Editing a nanobody against a Streptomyces oxidoreductase

The target is an SDR family NAD(P)-dependent oxidoreductase from Streptomyces, possibly one domain of it: MTSALGGRPLEGLSAIVTGAGRGLGRVEALELARLGAAVVVNDYGRPGRDGSGEVSTGPAEEVAAEIRAAGGRAVAHIGDVSDHEQARELVALAVARFGKLDILVNNAGILRDRMVFSMSEDEWDSVVRVHLKGHFNTIRFASAHWRARAKSGEGGGEPDRVEVSLEMNPNDRVPLVPGKGKKQSS

The starting nanobody, numbered straight along its chain and not by an antibody scheme: EVQLVESGGGLVQPGGSLRLSCAASGSIPGVVMQAWYRQAPGKGRELVAGIFTSGSTDYADSVKGRFTISRDNAKNTLYLQMNSLRPEDTAVYYCAFVAQTPETGTLYTYWGQGTLVTVSS

Modelled complex:
Amino acid sequence: MTSALGGRPLEGLSAIVTGAGRGLGRVEALELARLGAAVVVNDYGRPGRDGSGEVSTGPAEEVAAEIRAAGGRAVAHIGDVSDHEQARELVALAVARFGKLDILVNNAGILRDRMVFSMSEDEWDSVVRVHLKGHFNTIRFASAHWRARAKSGEGGGEPDRVEVSLEMNPNDRVPLVPGKGKKQSS
Amino acid sequence: EVQLVESGGGLVQPGGSLRLSCAASGSIPGVVMQAWYRQAPGKGRELVAGIFTSGSTDYADSVKGRFTISRDNAKNTLYLQMNSLRPEDTAVYYCAFVAQTPETGTLYTYWGQGTLVTVSS
């Protein structure tokens, strides 16, 4: 019996989605996997018991298991990307599991139960720290990987790397780099 | 040059146990993960288990609950305890140390030569 492989335009690519154990990040991870990408599902949430008292493997592993049950490839990463070393490990995991990193979706953010206009300064500073420092850390290590691949010739041709950042309270997503381009030679 | 040398492979019956060891002959700067990979005949090489410098671990679903990765930093040795072995675990097992160079950020994998594990009745 011959399988049809059409409609998997990301087959052979690998992705990281940060904050992917919940909300929009979960949906993005599931969709990337449905399109054929291998996905590292990052979330800082740890295993434990949920509100009903049931044992949980944690939000990242729950999404990764969901992807695998649907026939996709995924691995969970439990980590806080605002921590420099944990972001480094996140990129290393993607390369170790999938051989490379092609797509970075910077989705992680701190959700508060309050609307923005009622946030304290400390709550606001926490949200800014996760969005900006976390995005910086993941971009730093992903970009180092992509630069090294370009110099070795492994990634040649048009870039197939996409960094996607989400704004606070991730109902919005803005690609950093539209479409095409290679680094200018120096 | 650093060498990784695996040992502990062999023939074992289903349900049996083996303990793989990987000794590193020197220091690798910038190690981020130590891992075991395996390659069954006619298949690609797959990650079996990894342990980060932080101590966090990652296991393939097919080995969770049966295999345990560990390390002894004083002996510069990585281990894989394999329990409840199945014929599907038959493969060449490779030790791998993944390092990141500080100058370029390049991830390099240092590989061992491999040790054969055969699970057969």
């Amino acid at each position: 019996m011959t399988s049809a492989l059409g409609g998997r335009p990301l087959e052979g690519l690998s992705a990281i989605v940060t904050g992917a154990g919940r909300g929009l990040g979960r949906v993005e991870a599931l969709e990337l996997a449905r399109l054929g990408a291998a996905v590292v599902v990052n979330d800082y949430g740890r295993p434990g018991r949920d509100g009903s008292g049931e044992v949980s493997t944690g939000p990242a592993e729950e999404v990764a298991a969901e992807i695998r049950a649907a026939g996709g490839r995924a691995v969970a990463h439990i980590g806080d990307v605002s921590d420099h070393e944990q972001a480094r490990e996140l990129v290393a995991l993607a390369v170790a599991r999938f051989g490379k990193l092609d797509i970075l979706v910077n989705n992680a953010g701190i959700l508060r139960d309050r609307m923005v206009f009622s946030m304290s300064e400390d709550e606001w500073d926490s949200v800014v720290r996760v969005h900006l420092k976390g995005h910086f850390n993941t971009i730093r290590f992903a970009s180092a990987h992509w630069r090294a691949r370009a110099k070795s010739g492994e990634g040649g041709g048009e870039p197939d790397r996409v960094e996607v950042s989400l704004e606070m309270n991730p109902n919005d997503r803005v690609p950093l780099v539209p479409g095409k381009g290679k680094k200018q030679s120096s | 040059e650093v060498q990784l040398v695996e040992s502990g492979g062999g023939l074992v019956q289903p349900g049996g146990s083996l303990r793989l060891s990987c000794a590193a002959s020197g220091s690798i700067p910038g190690v981020v993960m130590q891992a075991w990979y395996r390659q069954a005949p006619g298949k690609g090489r797959e990650l079996v288990a990894g342990i980060f410098t932080s101590g966090s671990t990652d296991y393939a679903d097919s080995v969770k609950g049966r295999f345990t990765i560990s390390r002894d930093n004083a002996k510069n040795t990585l281990y894989l305890q394999m329990n409840s072995l199945r014929p599907e675990d038959t493969a060449v097992y490779y030790c791998a140390f993944v390092a990141q160079t500080p100058e370029t950020g390049t991830l390099y994998t240092y590989w061992g030569q491999g040790t054969l594990v055969t699970v057969s009745s």

Every structure and outcome here comes from a computer prediction, and none has been measured in an experiment.

1. What happens when the binder's Met33 goes to Glu in CDR1 and its Leu107 to Tyr in CDR3? The variant falls far behind in the prediction, with no reliable placement on the target. In the parent, the best design so far, Met33 rests on the target's Ala96, and Leu107 on its Ala92 and Val95. A charge or a bulky polar ring may sit poorly on this nonpolar stretch of helix, but either edit could be responsible. Both are dropped.

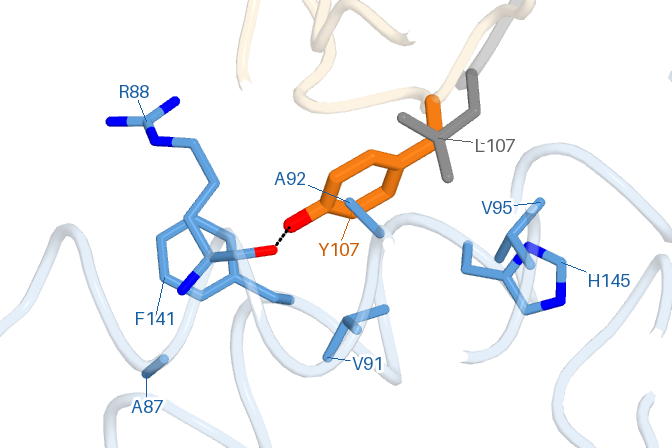
Leu107 to Tyr near the target's Val91, Ala92 and Val95, with the old side chain gray, the new one orange and target residues blue. Throughout, dashed lines are the polar contacts of just the one model drawn; the text follows the consensus of the predictions, so the two can differ.

2. How does the binder fare with Phe52 to Pro and Ser54 to Gln, both in CDR2? By the model it is much less likely to bind, and the parent stays. Phe52 lies against the target's Glu89 and Leu93, while Ser54 hydrogen-bonds to that glutamate through both side chain and backbone. The variant has no dependable bound structure. Proline removes the aromatic face and constrains the backbone, and glutamine may be too long to replace serine, though their effects cannot be separated here.

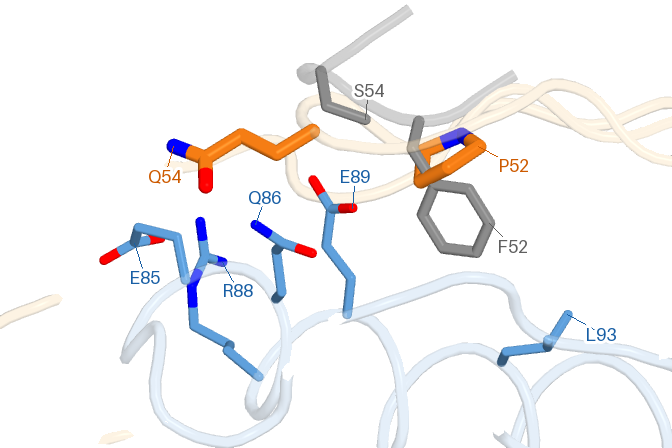
Phe52 to Pro and Ser54 to Gln, laid onto the parent's pose, near the target's Arg88, Glu89 and Leu93.

3. What does the binder's Phe52 to His do on its own? It is predicted to diminish binding sharply, and is not kept. Histidine retains a flat ring, yet the model can no longer settle on a complex. Its smaller, more polar ring is probably a poor substitute for phenylalanine against the target's Leu93 and the carbon stem of Glu89.

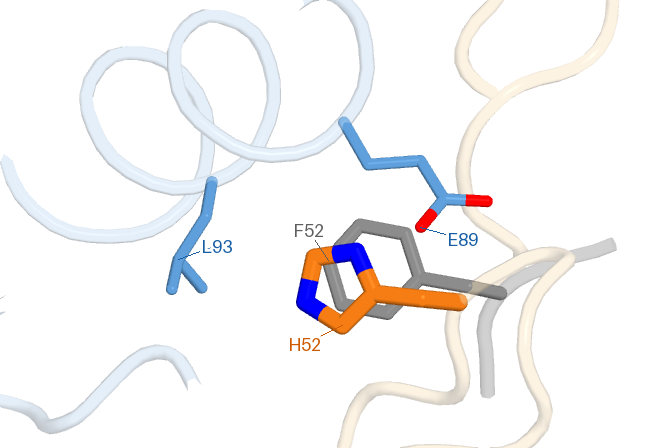
Phe52 to His, with the target's Glu89 and Leu93.

4. Suppose the binder's Asp58, in CDR2, goes to Lys? This edit is expected to hurt badly, so aspartate stays. In the parent, Asp58 touches the target's Leu93 and forms a salt bridge with its Arg97. Lysine would replace that attraction with two positive charges side by side, a likely reason why no convincing complex emerges.

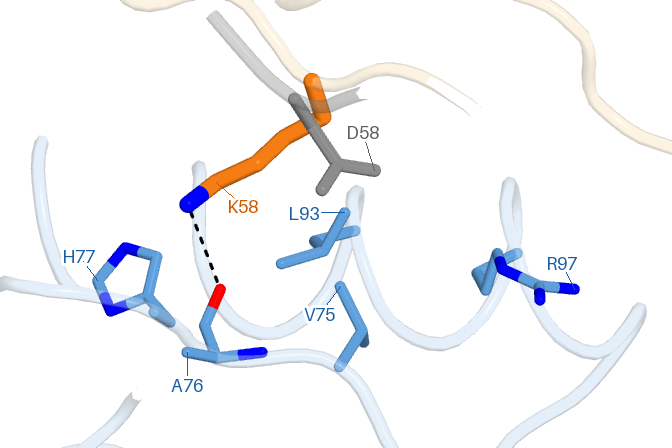
Asp58 to Lys, with the target's Val75, Leu93 and Arg97 among the neighbors shown.

5. What about Leu107 to Ile in the binder's CDR3? The edit is predicted to be tolerated, with no real gain, and the parent is retained. Isoleucine keeps the contact with the target's Val95 but gives up Ala92, while the binder's Val32 picks up a contact with the target's Glu89. This nonpolar patch seems to allow some change in shape when size and hydrophobic character are preserved.

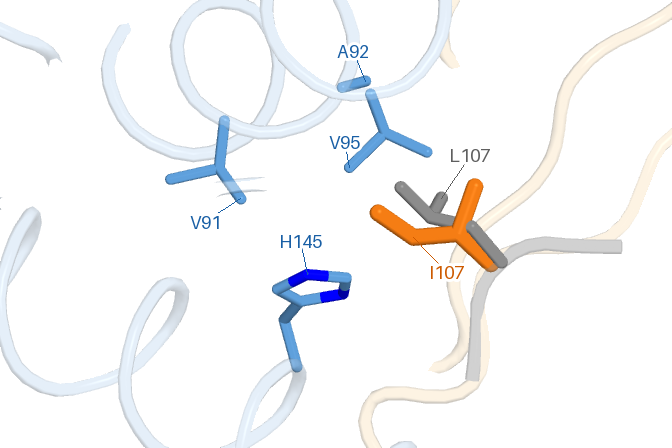
Leu107 to Ile, with the target's Val91, Ala92, Val95 and His145.

6. How does Gln100 to Arg, also in the binder's CDR3, turn out? It comes out far behind in the prediction and is discarded. The neutral glutamine lies against the target's Arg88, whereas the arginine variant cannot be placed with confidence. A longer side chain may crowd this spot, and its positive charge would also be repelled by Arg88.

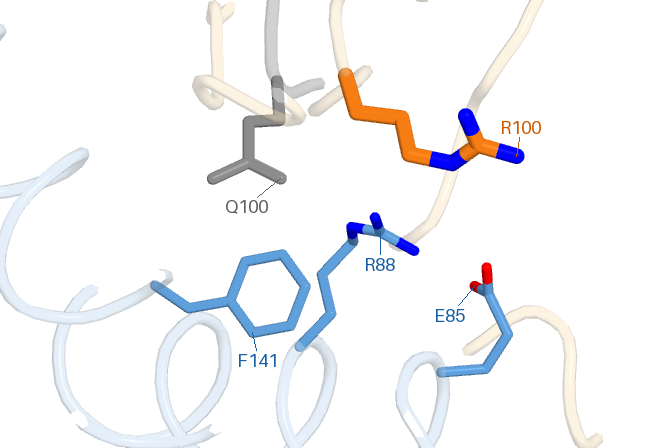
Gln100 to Arg, with the target's Glu85, Arg88 and Phe141.

7. What follows from Phe52 to Trp in the binder? The change is predicted to be severely damaging, and phenylalanine remains. Tryptophan offers more aromatic surface, but the model finds no trustworthy arrangement to replace the parent's contacts with the target's Glu89 and Leu93. Together with the histidine result, this suggests that the size and shape of the ring matter, and that being aromatic is not enough.

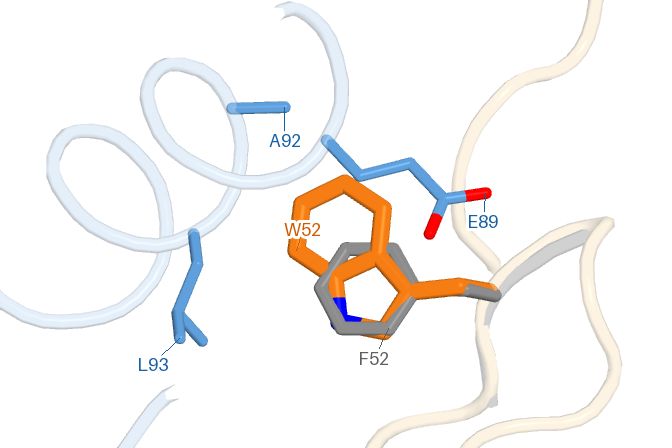
Phe52 to Trp, laid onto the parent's pose, with the target's Glu89, Ala92 and Leu93.

8. What is the effect of the binder's Thr53 to Asn in CDR2 together with Thr101 to Ser in CDR3? The pair comes out ahead in the prediction, and this variant becomes the parent. Position 53 only grazes the target's Glu89 before and after, and position 101 has no lasting contact in either form. The contacts therefore do not explain the gain. Removing a beta-branched threonine might let a loop settle differently, but neither edit can be credited individually.

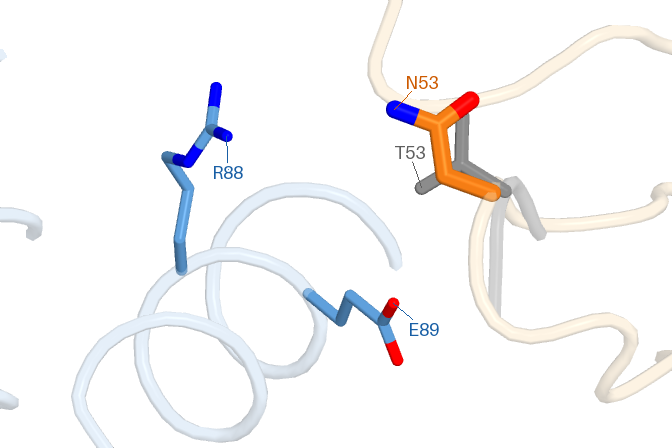
Thr53 to Asn, with the target's Arg88 and Glu89.

9. How does the new parent respond to Phe52 to Arg with Leu107 to His? By the model, this variant is far less likely to bind, and neither edit is carried forward. The binder's Phe52 had covered the target's Glu89 and Leu93, and its Leu107 the target's Ala92 and Val95. Arginine could in principle pair with Glu89, but no credible complex appears. Making two hydrophobic contact residues polar is a plausible cause, although the share of each is unknown.

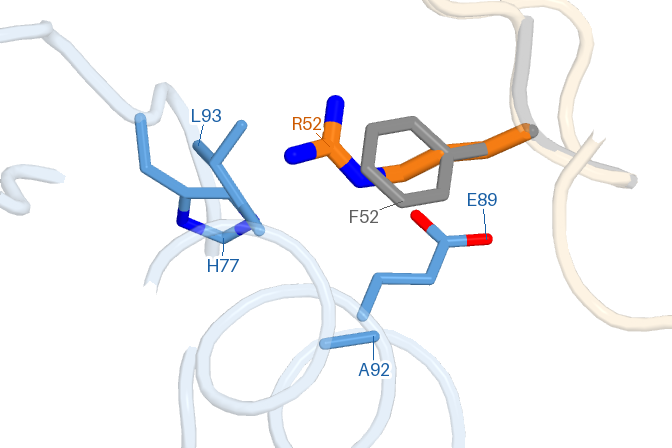
Phe52 to Arg, laid onto the parent's pose, with the target's His77, Glu89, Ala92 and Leu93.

10. Where do the binder's Phe52 to Leu and, in CDR3, Thr106 to Ile lead? Together they are predicted to diminish binding greatly, leaving the parent in place. Leucine is hydrophobic but lacks the flat face that Phe52 presents to the target's Glu89 and Leu93. Isoleucine adds bulk where Thr106 meets the target's Ala148. Either might explain why the binder's position becomes uncertain, so this variant does not establish how leucine alone would fare.

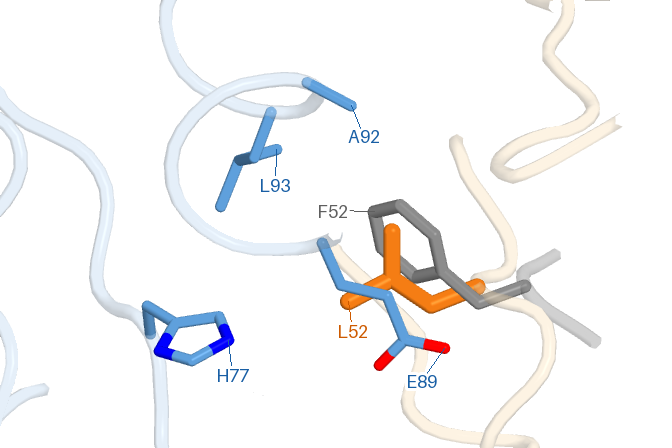
Phe52 to Leu, with the target's His77, Glu89, Ala92 and Leu93.

11. What does Asn53 to His do in the binder's CDR2? The prediction is essentially unchanged, and asparagine is kept. Both side chains merely brush the target's Glu89. Position 53 appears to lie at the rim of the interface, with room for a different polar residue even though it is next to Phe52.

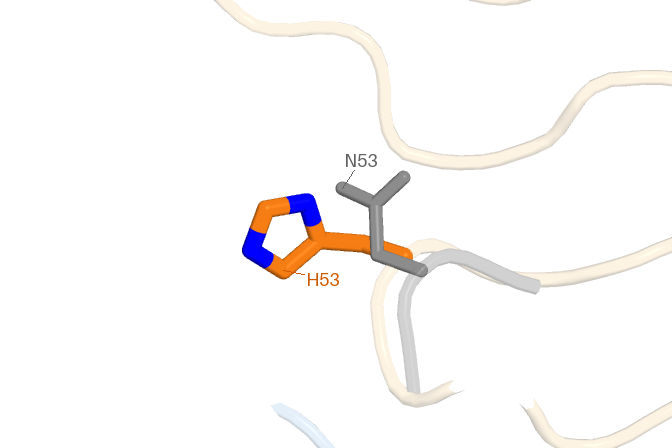
Asn53 to His, with no target residue close enough to be drawn.

12. And the binder's Phe52 to Tyr? It is expected to hurt a great deal, and is set aside. Tyrosine adds only a hydroxyl to the ring that lies against the target's Glu89 and Leu93, yet the model no longer docks the binder reliably. The hydroxyl may lack space or a hydrogen-bond partner. Like histidine and tryptophan, it points to a site that closely matches phenylalanine in both shape and polarity.

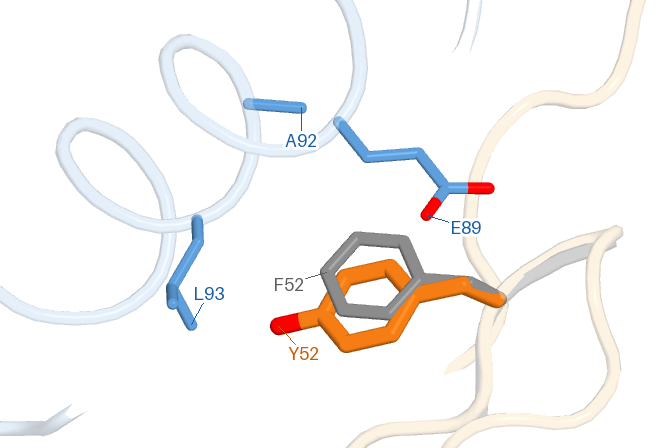
Phe52 to Tyr, laid onto the parent's pose, with the target's Glu89, Ala92 and Leu93.

13. What happens when the binder's Phe52 to His is combined with Asn53 to Asp? The combination trails the parent by a wide margin in the prediction and is dropped. No well-defined complex replaces the parent's contacts with the target's Glu89 and Leu93. Histidine at 52 had a similar effect alone in variant 3, so it may be enough to account for this. Aspartate would bring a like charge near Glu89, but its own effect cannot be read here.

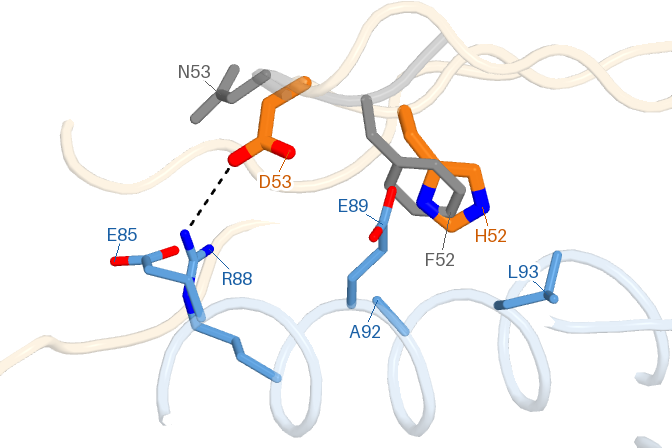
Phe52 to His and Asn53 to Asp, near the target's Arg88, Glu89, Ala92 and Leu93.

14. How does Gln100 to Trp play out in the binder's CDR3? It comes out behind in the prediction, so glutamine stays. In this parent, Gln100 touches the target's Arg88 and Phe141. Tryptophan keeps both and also reaches the target's Ala144, but the wider contact does not pay off. As with arginine, the larger side chain may fit awkwardly, or glutamine's neutral amide may simply be a better neighbor for Arg88.

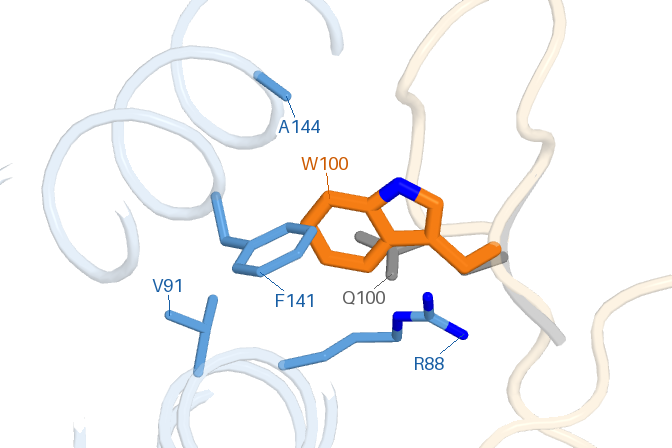
Gln100 to Trp, with the target's Arg88, Val91, Phe141 and Ala144.

15. What comes of Val98 to Ile in the binder's CDR3? This edit is predicted to boost binding, and the variant takes over as parent. Valine has no consistent contact with the target, while isoleucine, one carbon longer, reaches the target's Ala96. It probably fills a small gap over the same nonpolar spot that the binder's Met33 touches, without adding a polar group that would need a partner.

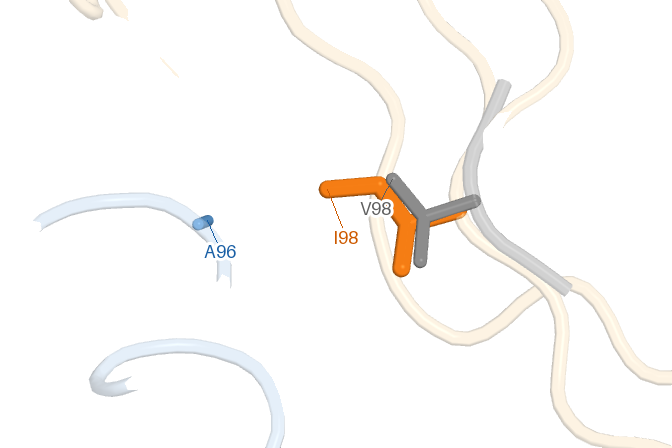
Val98 to Ile, with the target's Ala96.

16. What if the binder's Thr106 goes to Gly? The edit is predicted to be advantageous and is carried into the next parent. Threonine rests on the target's Ala148, whereas glycine only skims Ala144, His145 and Ala148. However, the backbone of the binder's Leu107 now hydrogen-bonds to the target's His145. The binder's Val32 also gains contact with the target's Ala92, while Gln100 stops lying against the target's Arg88. Losing the side chain probably gives CDR3 the room or flexibility to bring its backbone up to the target.

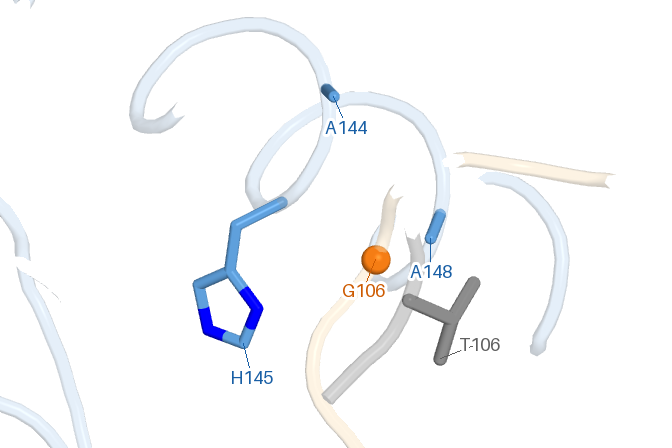
Thr106 to Gly, with the target's Ala144, His145 and Ala148.

17. How do Pro102 to Ser and Tyr108 to Glu, both in the binder's CDR3, affect things? The variant comes out about level in the prediction, and the parent is kept. Position 102 makes no persistent contact as either residue. Tyr108 has only a glancing contact with the target's Ala148, which glutamate loses. Both positions seem peripheral, which would explain why such different chemistry changes so little.

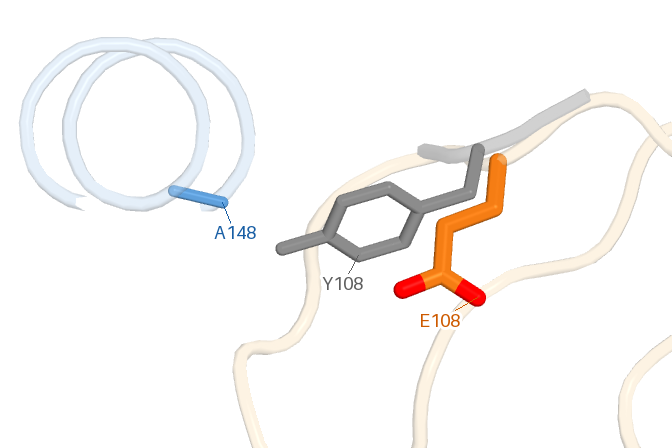
Tyr108 to Glu, with the target's Ala148.

18. What does the binder's Pro102 to Ser do by itself? It is predicted to be neutral, and is not adopted. Neither residue holds a contact with the target, and the loop does not appear to depend on proline's rigidity. Read alongside variant 17, this suggests that Tyr108 to Glu has little effect either.

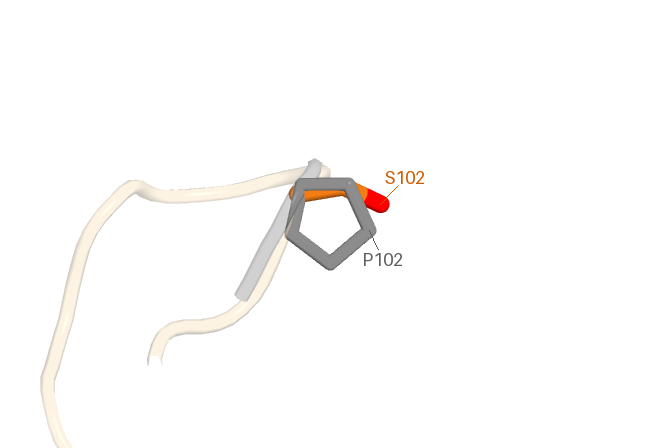
Pro102 to Ser, with no target residue close enough to be drawn.

The best design overall is variant 16, which carries Thr53 to Asn, Val98 to Ile, Thr101 to Ser and Thr106 to Gly. It comes out far ahead of the starting nanobody in the prediction, although confidence in its modelled interface is only moderate.

Its sequence is: EVQLVESGGGLVQPGGSLRLSCAASGSIPGVVMQAWYRQAPGKGRELVAGIFNSGSTDYADSVKGRFTISRDNAKNTLYLQMNSLRPEDTAVYYCAFIAQSPETGGLYTYWGQGTLVTVSS

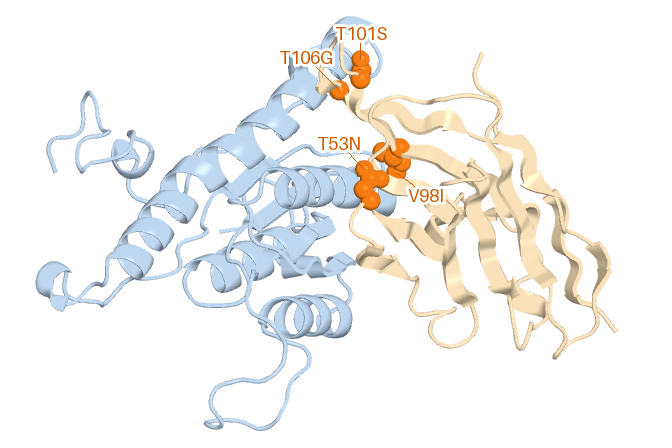
The whole final complex, with the target pale blue, the binder pale orange and the side chains that differ from the start as orange spheres.

The predictions favor a binder that covers the target's helix from Arg88 to Arg97 with closely fitted nonpolar side chains. The binder's Phe52 lies on the target's Glu89 and Leu93, and every variant that replaces it falls far behind, including the single edits to His, Trp and Tyr. The target's Val91, Ala92 and Val95 suit an aliphatic residue at binder position 107, either Leu or Ile. The binder's Met33 and Ile98 meet the target's Ala96, and its Val32 meets Arg88 and Ala92.

Around this core, the predictions favor matched polar partners. The binder's Asp58 pairs with the target's Arg97, its Ser54 hydrogen-bonds to Glu89, and its Gln100, in the final design, hydrogen-bonds to Arg88 while touching Phe141. The binder's Tyr37 hydrogen-bonds to the backbone of the target's Ala96, and its Leu47 and Tyr59 backbone engage Arg97, though these positions are untested. Glycine is favored at binder position 106, apparently because it lets the neighboring backbone reach the target's His145.

Binder positions 53, 102 and 108 appear to leave some freedom. What the predictions argue against is a positive charge facing the target's Arg88 or Arg97, a bulky side chain at binder position 100, and any departure from phenylalanine at position 52.